The target was bacterial ribosome-binding factor A.

Target sequence: MNGSIRTEKVAQTIRETLMNVLLRDVSDPRLSEVMVTDVKVSKDLHLARVYYDTRDGAALEEKKQKEIEKGLKSATPFLRRKIGEAMATKFTPDLRFERDTHSGEVAHLMSLMDQISHQDTSTSSEE

Starting nanobody, numbered sequentially along the chain: EVQLVESGGGLVQAGGSLRLSCVASGITISNDWLAWYRQPPGNERDWVATIKGDKTWYADSVKGRFTVSRDNAKNTLYLQMNSLEPEDTATYYCWDRRRRIWGQGTLVTVSS

Backbone model:
């Protein structure tokens, strides 16, 4: 197998493990509305970038964002241990949590609204 | 009272399709993180799919075969399952992350 397939399988394992663990095993109230959206693993398998979103999305207050970051930092040793158990490897990647900056729900909705507005104007002009 | 109630499970031949429903009562789910999980016989509950707004995410084992959706007017979460395989045999649960509640589950059995 080539390294690209291995990194994809590792990322898949991490994402699914984190989704299970956040549901069952982490009760930190700072993390109650955090959801893992994607995981990308470095080619050398030493770093996993874990993208997450929150219920509030782009409207998240700075104070709440800081609380989430503290909760994720506090949970990292536990999350890494669970990932290590699932991977059955000698080492576990370091976790770097990144907020999903494509607040896709809002950005997608804004894009659709722009399209609707331009369509109405264009249709009227043609006839 | 707040409840999630799954339905639509049953026995299906491999290659077949099923649509699961999860009806919420006592709450409005239009902006919630909603998910499907499944518990294969003798195993732990595993994540299947998540929906939030227009965004969806899938476990790699179901990607391309399963589709999660929501009907806000009916306050219902759906899981459309196509090209079913025996490995998909499990009890399927819906999950509302905000309220940390599970439904009771619906059993899906896929025979070869």
């Amino acid at each position: 197998m080539n390294g690209s397939i291995r990194t994809e399988k590792v990322a898949q394992t991490i994402r699914e493990t984190l989704m299970n663990v956040l549901l069952r095993d982490v009760s930190d109230p700072r993390l109650s509305e955090v959801m893992v959206t994607d995981v990308k693993v470095s080619k050398d398998l030493h770093l996993a970038r874990v993208y997450y979103d929150t219920r509030d999305g782009a409207a998240l207050e700075e104070k709440k964002q800081k609380e989430i970051e503290k909760g994720l930092k506090s949970a990292t040793p536990f999350l890494r241990r669970k990932i290590g158990e699932a991977m059955a490897t000698k080492f576990t990647p370091d976790l770097r949590f990144e907020r999903d900056t494509h607040s896709g729900e809002v950005a997608h909705l804004m894009s659709l609204m722009d399209q609707i507005s331009h369509q109405d104007t264009s249709t009227s002009s043609e006839e | 009272e707040v409840q999630l109630v799954e339905s639509g499970g049953g026995l299906v031949q491999a290659g077949g399709s099923l649509r699961l429903s999860c009806v919420a009562s006592g709450i409005t789910i239009s902006n919630d993180w909603l998910a499907w999980y499944r518990q294969p016989p003798g195993n732990e509950r595993d994540w299947v799919a998540t929906i939030k707004g227009d965004k969806t995410w899938y476990a790699d084992s179901v990607k391309g075969r399963f589709t999660v959706s929501r009907d806000n007017a009916k306050n219902t979460l759906y899981l459309q399952m196509n090209s079913l395989e025996p490995e998909d045999t499990a009890t399927y649960y819906c999950w509302d992350r905000r309220r940390r509640i599970w439904g009771q589950g619906t059993l899906v059995t896929v025979s070869s």

Every structure and outcome here came from computation, with nothing measured in an assay.

## Mutant 1: K55R and R98K

The binder's Lys55, in CDR2, only grazed target Asp53, Gly104 and Glu105, while its Arg98, in CDR3, lay against the like-charged target Arg55. Introducing K55R and R98K kept the predicted affinity about the same, so the starting design remained the parent.

The binder's new Arg55 formed salt bridges with target Asp53 and Asp100, and Lys98 sat much as the arginine had. The salt bridges brought no evident gain, perhaps because exposed charges give up favorable contacts with water in order to pair.

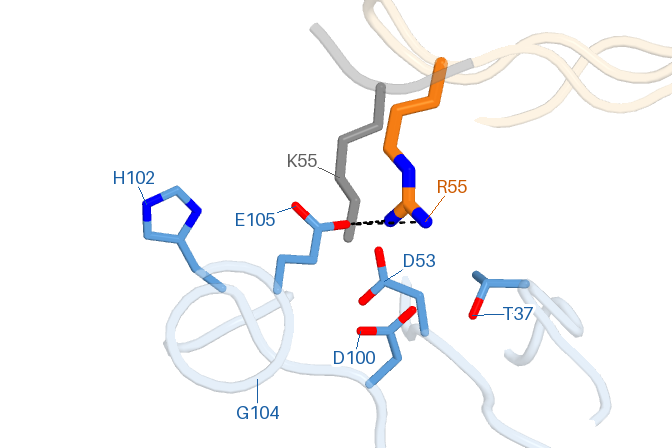
K55R near target Asp53, Asp100 and Glu105, with the old side chain in gray, the new one in orange and target residues in blue. These views use one predicted model apiece and draw its polar contacts as dashes; the description keeps to bonds found in a majority of the models.

## Mutant 2: Y58I and R98N

The binder's Tyr58, in CDR2, hydrogen-bonded to target Arg15 through its backbone, and Arg98 rested on target Arg55. The predicted consequence of Y58I with R98N was weaker binding, and the parent stayed.

The model could not place this mutant reliably, leaving no new contacts to interpret. Branched isoleucine may have disturbed the backbone at 58, or asparagine may have been too short at 98.

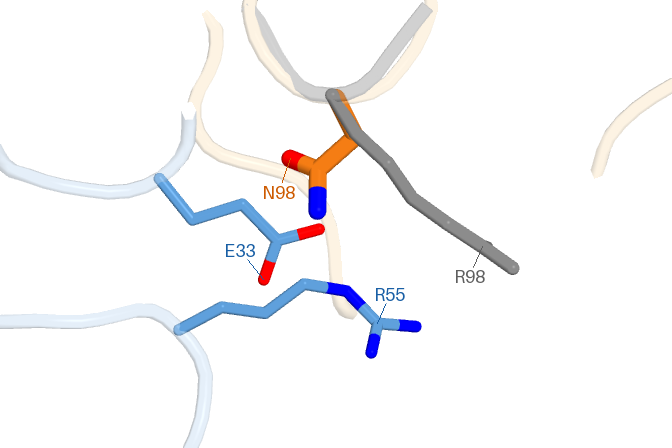
R98N laid onto the parent's pose, with target Glu33 and Arg55.

## Mutant 3: D32L and T50R

In CDR1, the binder's Asp32 just brushed target Arg55, and in CDR2 its Thr50 packed against target Met35. Set against the parent, the D32L/T50R mutant came out behind in predicted affinity and was dropped.

Its pose was also uncertain. A long, charged arginine plausibly fitted badly beside the greasy methionine, although the leucine could have contributed.

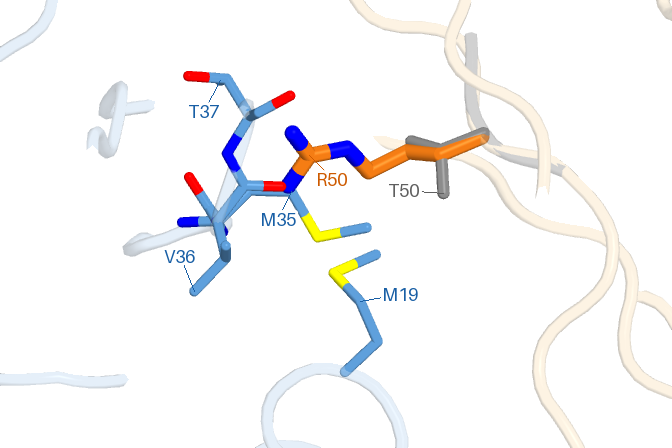
T50R overlaid on the parent's pose, near target Met19, Met35 and Thr37.

## Mutant 4: T50N and R98Y

These mutations replaced the binder residues touching target Met35 and Arg55, respectively. Judged against the parent, T50N with R98Y conferred diminished binding in the model, and neither was kept.

Again no dependable pose emerged. Asparagine offered a polar amide to a nonpolar neighbor and tyrosine removed the positive charge at 98, so either could have been responsible.

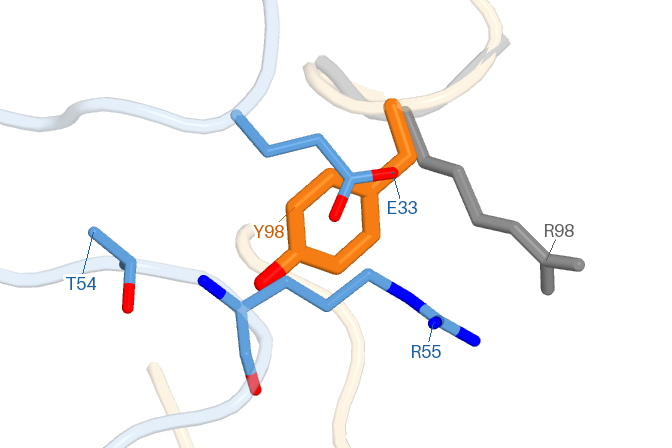
R98Y placed on the parent's pose, beside target Glu33, Thr54 and Arg55.

## Mutant 5: A59K and R97K

The binder's Ala59, in CDR2, touched target Glu16. Its Arg97, in CDR3, hydrogen-bonded to the target backbone at Leu22, Leu31, Ser32 and Val34. When A59K and R97K went in, predicted affinity rose, and this mutant became the parent.

Lys59 kept the packing on Glu16 and added a salt bridge. Lys97 bonded to the backbone at only Ser32 and Val34 and packed on Val34 and Met35, while binder Asp46 gained a hydrogen bond to target Asn20. The new charge pair on the target's helix was an appealing explanation, but neither mutation was tested alone.

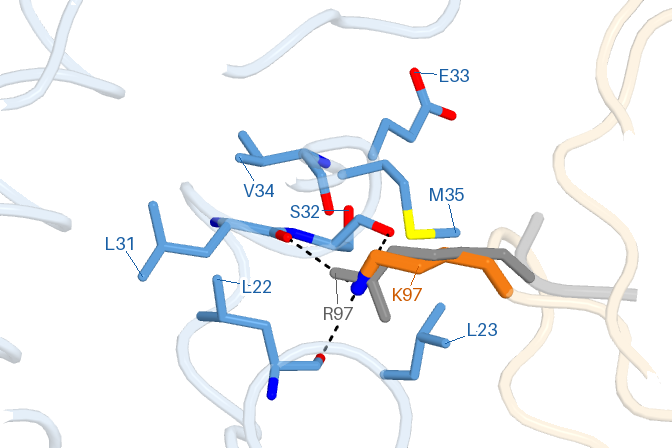
R97K with target Leu22, Leu31, Ser32, Val34 and Met35.

## Mutant 6: Y58R and R98P

Binder Tyr58 still made its backbone bond to target Arg15, and binder Arg98 now had a salt bridge to target Glu33 as well as its contact with Arg55. Introducing Y58R and R98P lowered the predicted affinity, so the parent was retained.

No trustworthy pose was found. Proline could not form that salt bridge and may have distorted CDR3, while Arg58 may have been repelled by target Arg15.

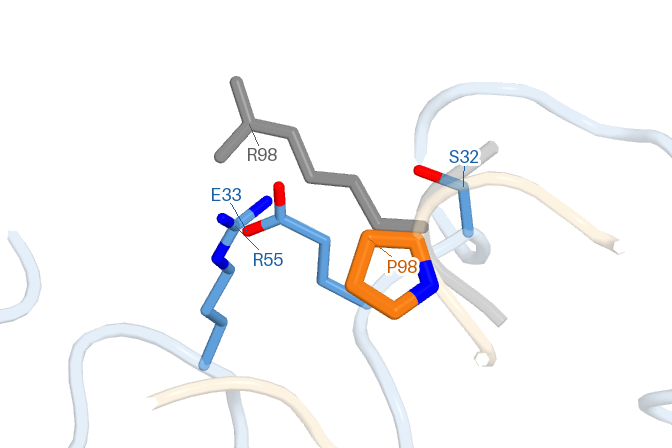
R98P beside target Ser32, Glu33 and Arg55.

## Mutant 7: D32A and W57R

The binder's Asp32 had no consistent partner. Its Trp57, in CDR2, packed on target Thr37 and hydrogen-bonded to that residue's backbone. The computed consequence of D32A with W57R was roughly preserved binding, which left the parent in place.

Ala32 made no lasting contact either. Arg57 lay across target Met19, Met35 and Thr37 and bonded to the Val36 backbone. The pose shifted, moving binder Trp33 from target Asp53 and Arg55 toward Leu23, Ser32 and Glu33. Gains and losses apparently balanced, suggesting that tryptophan was not essential at 57.

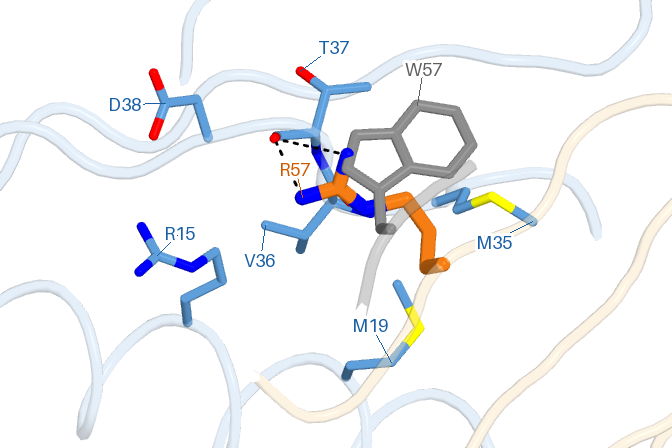
W57R near target Met19, Met35, Val36 and Thr37.

## Mutant 8: K52N and W57Y

The binder's Lys52, in CDR2, packed against target Arg55, and Trp57 sat on target Thr37. The predicted affinity of the K52N/W57Y mutant came out far ahead of the parent's, and both mutations were carried forward.

Asn52 hydrogen-bonded to target Glu33 and packed on Met35 and Arg55. Tyr57 covered Met19, Met35 and Thr37 and hydrogen-bonded to Asp53. The pose shifted, bringing binder Trp33 onto target Leu22 and Leu23 and letting the backbone of binder Asn31 bond to target Arg55.

Both changes made chemical sense. Asparagine removed a positive charge from beside an arginine, and tyrosine offered a ring for the methionines and a hydroxyl for the aspartate. Their separate shares were unknown.

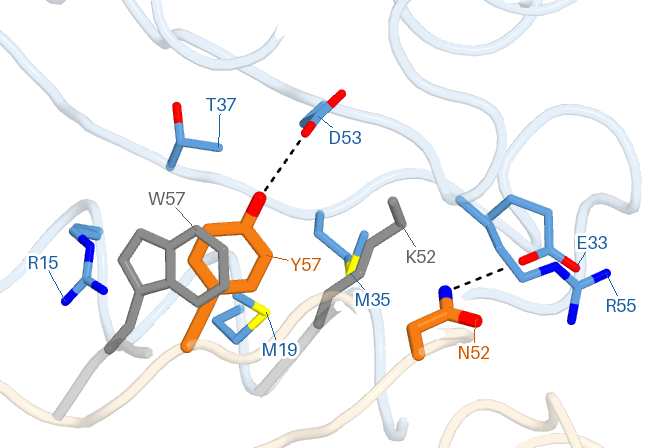
W57Y and K52N among target Met19, Glu33, Met35, Thr37, Asp53 and Arg55.

## Mutant 9: N52K and K55R

Binder Asn52 touched target Glu33, Met35 and Arg55. Binder Lys55 now packed on Met35, formed a salt bridge with Asp53 and bonded to the Thr54 backbone. Judged against the parent, N52K with K55R conferred greatly diminished predicted binding and was discarded.

Both new residues found salt bridges, at 52 with target Glu33 and at 55 with Asp53. However, Lys52 sat close to the positive target Arg55, and the bond from binder Asn31 disappeared. K55R had been tolerated in mutant 1, so suspicion fell on Lys52, though that earlier mutant came before the pose shifted.

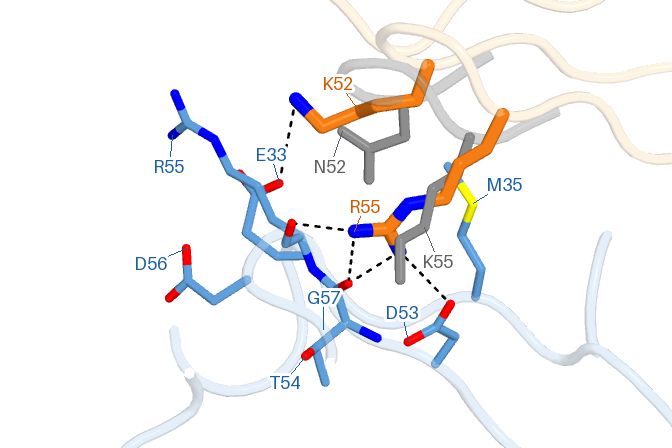
K55R and N52K near target Glu33, Met35, Asp53 and Arg55.

## Mutant 10: G53W and K55N

The binder's Gly53, in CDR2, made only glancing contact with target Arg55, while Lys55 engaged target Met35, Asp53 and Thr54. With G53W and K55N in the binder, predicted affinity fell sharply, and the parent stood.

Trp53 packed on target Arg55, but binder Asn31 and Asn52 lost contacts with that arginine, and Asn55 found no stable partner. Asparagine was probably too short to reach, and replacing glycine with a bulky ring may have strained the turn.

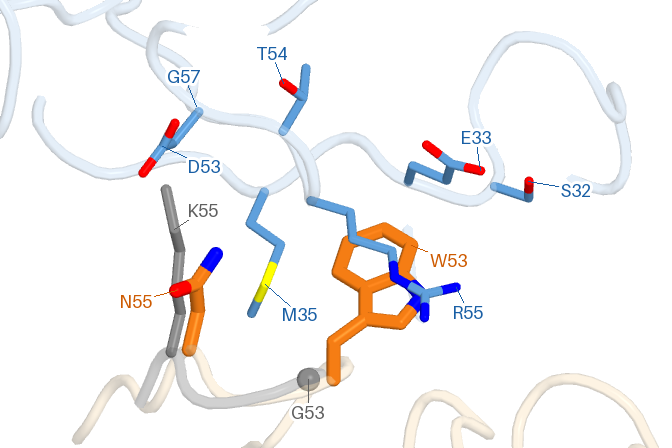
K55N and G53W with target Met35, Asp53, Thr54 and Arg55.

## Mutant 11: Y58D and K59N

Binder Tyr58 held target Arg15 through its backbone, and Lys59 paired with target Glu16. Introducing Y58D and K59N lowered the modelled affinity, so neither was adopted.

Asp58 preserved the backbone bond, whereas Asn59 touched Glu16 without a salt bridge. Losing that charge pair was the simplest explanation, although the tyrosine ring may also have supported the binder's own structure.

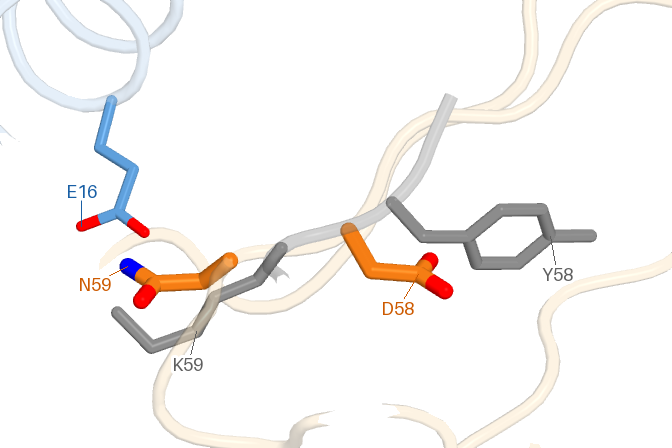
K59N and Y58D with target Glu16.

## Mutant 12: W33Y and N52Y

The binder's Trp33, in CDR1, spread over target Leu22, Leu23 and Ser32 through Met35, and Asn52 hydrogen-bonded to target Glu33. The predicted consequence of W33Y with N52Y was much weaker binding, and the parent was kept.

Tyr33 packed only on Leu23 and Met35, with a hydrogen bond to the Val34 backbone. Tyr52 touched Glu33 and Arg55 but lacked the asparagine's hydrogen bond, and binder Asn31 again let go of target Arg55. A large ring at 52 may have crowded this polar corner.

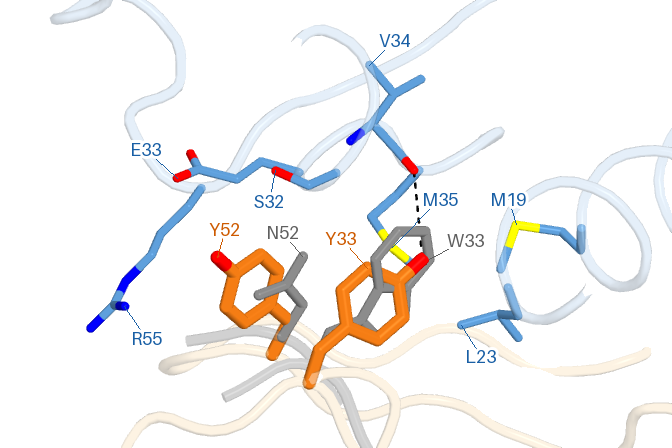
W33Y and N52Y near target Leu23, Glu33, Val34, Met35 and Arg55.

## Mutant 13: Y57W and K59T

Binder Tyr57 covered target Met19, Met35 and Thr37 and bonded to Asp53, while Lys59 made its salt bridge to Glu16. Set against the parent, the Y57W/K59T mutant came out far behind in computed affinity and went no further.

Trp57 touched only Thr37, Thr59 scarcely reached Glu16, and binder Trp33 lost part of its packing. Giving up two polar anchors at once probably accounted for much of the drop.

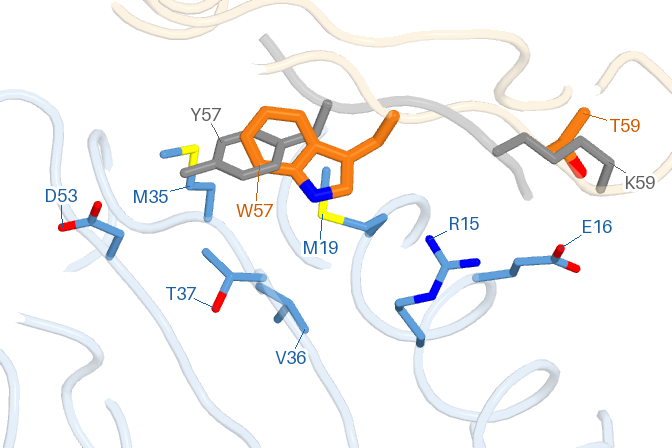
Y57W and K59T with target Glu16, Met19, Met35, Thr37 and Asp53.

## Mutant 14: W33I and T50I

Binder Trp33 had its broad footprint from target Leu22 and Leu23 to Met35, and Thr50 now touched target Met19. Judged against the parent, W33I with T50I conferred improved predicted binding, making this the new parent.

Ile33 touched just Glu33 and Met35, but Ile50 reached across Met19, Leu23 and Met35. Binder Trp47 gained a hydrogen bond to the target's Glu16 backbone, and Asn52 gained one to target Arg55. Replacing threonine's hydroxyl with hydrocarbon likely suited the nonpolar patch, and the smaller residue at 33 may have made room. Evidently a broad footprint at 33 was not required.

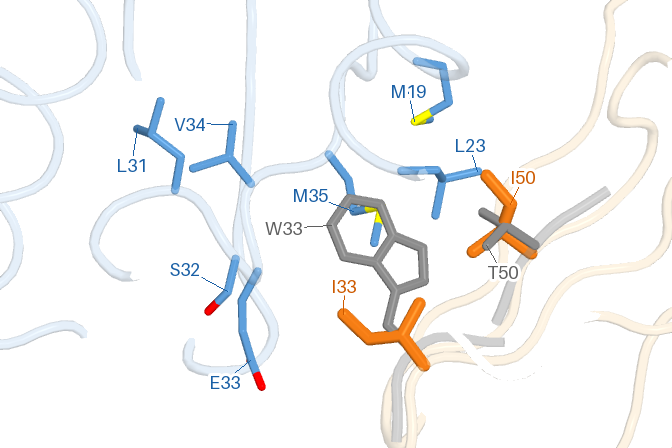
W33I and T50I against target Met19, Leu23, Glu33 and Met35.

## Mutant 15: I50Q and R100A

Binder Ile50 sat on target Met19, Leu23 and Met35, and Arg100, in CDR3, hydrogen-bonded to the backbone of target Arg24. Once I50Q and R100A were put in, predicted affinity fell steeply, so the parent remained.

Gln50 kept both methionines but lost Leu23, and Ala100 had no persistent contact. A polar side chain on this patch was probably costly, in line with mutants 3 and 4, though the lost bond from Arg100 could also have mattered.

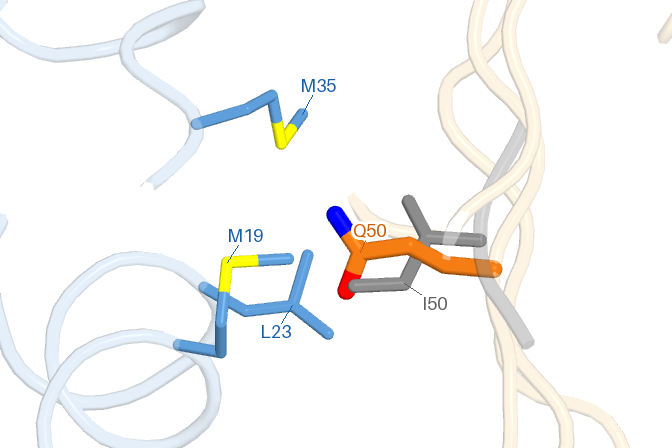
I50Q with target Met19, Leu23 and Met35.

## Mutant 16: N52P and Y57W

Binder Asn52 hydrogen-bonded to target Arg55, and Tyr57 bonded to Asp53 while packing on Met19 and Met35. Introducing N52P and Y57W greatly lowered the predicted affinity, and both were rejected.

Pro52 packed on Met35 and bonded to target Arg55 through its backbone. Trp57 touched both methionines and Thr37 but not Asp53, and binder Lys55 lost its packing on target Thr54 and Arg55. A rigid proline and a larger ring may together have unsettled CDR2.

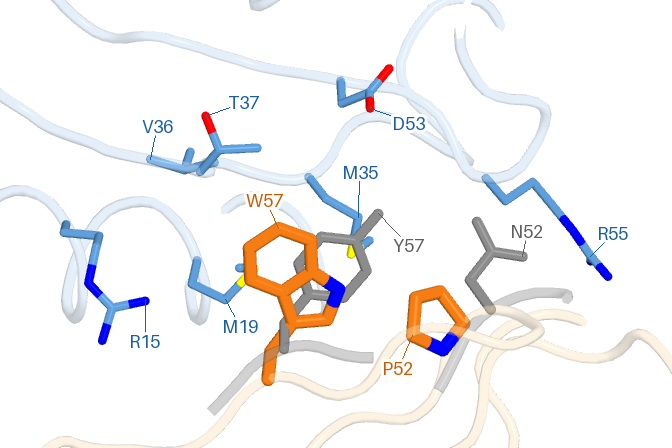
Y57W and N52P near target Met19, Met35, Thr37, Asp53 and Arg55.

## Mutant 17: K55F and Y57I

Binder Lys55 rested on target Thr54 and Arg55, and Tyr57 linked the two methionines with Asp53. The predicted consequence of K55F with Y57I was essentially unchanged binding, and the parent was left as it was.

Phe55 packed on target Met35, Asp53, Thr54 and Arg55. Ile57 kept Met19 and Met35 but gave up the hydrogen bond to Asp53. Wider packing at 55 may have offset that loss, suggesting that neither the lysine's charge nor the tyrosine's hydroxyl was indispensable.

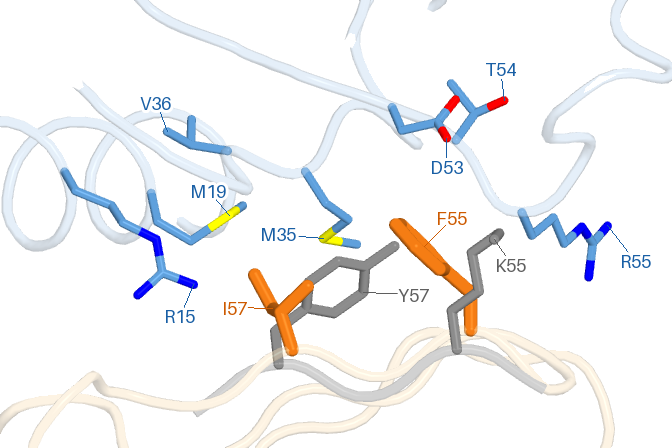
K55F and Y57I with target Met19, Met35, Asp53, Thr54 and Arg55.

## The final design

The best overall was mutant 14, carrying W33I, T50I, K52N, W57Y, A59K and R97K. Its interface was modelled with confidence, and it was predicted to bind far better than the starting nanobody.

Final sequence: EVQLVESGGGLVQAGGSLRLSCVASGITISNDILAWYRQPPGNERDWVAIINGDKTYYKDSVKGRFTVSRDNAKNTLYLQMNSLEPEDTATYYCWDKRRRIWGQGTLVTVSS

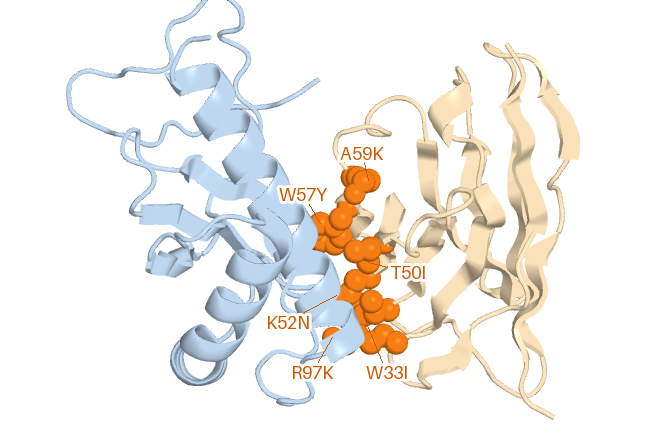
The whole final complex, with the target in pale blue, the binder in pale orange and side chains that differ from the start as orange spheres.

## What the predictions favored

Mutations came in pairs, so single-position preferences remained inferences. At the center, the predictions favored nonpolar cover for target Met19, Leu23 and Met35, supplied by binder Ile50 with Ile33 and Tyr57. Tyrosine at 57 also reached target Asp53, while isoleucine there was tolerated alongside Phe55.

Around that patch, they favored a small, neutral asparagine at binder position 52 beside target Arg55, a side chain at 55 large enough to reach the target, and lysine at 59 opposite Glu16. Binder Lys97 and Arg100 bonded to the target backbone. The framework residues Tyr37, Trp47 and Trp102 packed along the target's helix and Asp60 paired with Arg15, though none of these four was varied.

The combinations to avoid, by these predictions, included arginine, asparagine or glutamine at binder position 50, lysine, tyrosine or proline at 52, a return to tryptophan at 57, and short neutral replacements for Lys55 or Lys59. Mutants that replaced Tyr58 or removed the positive charge at 98 also fell behind, for less certain reasons.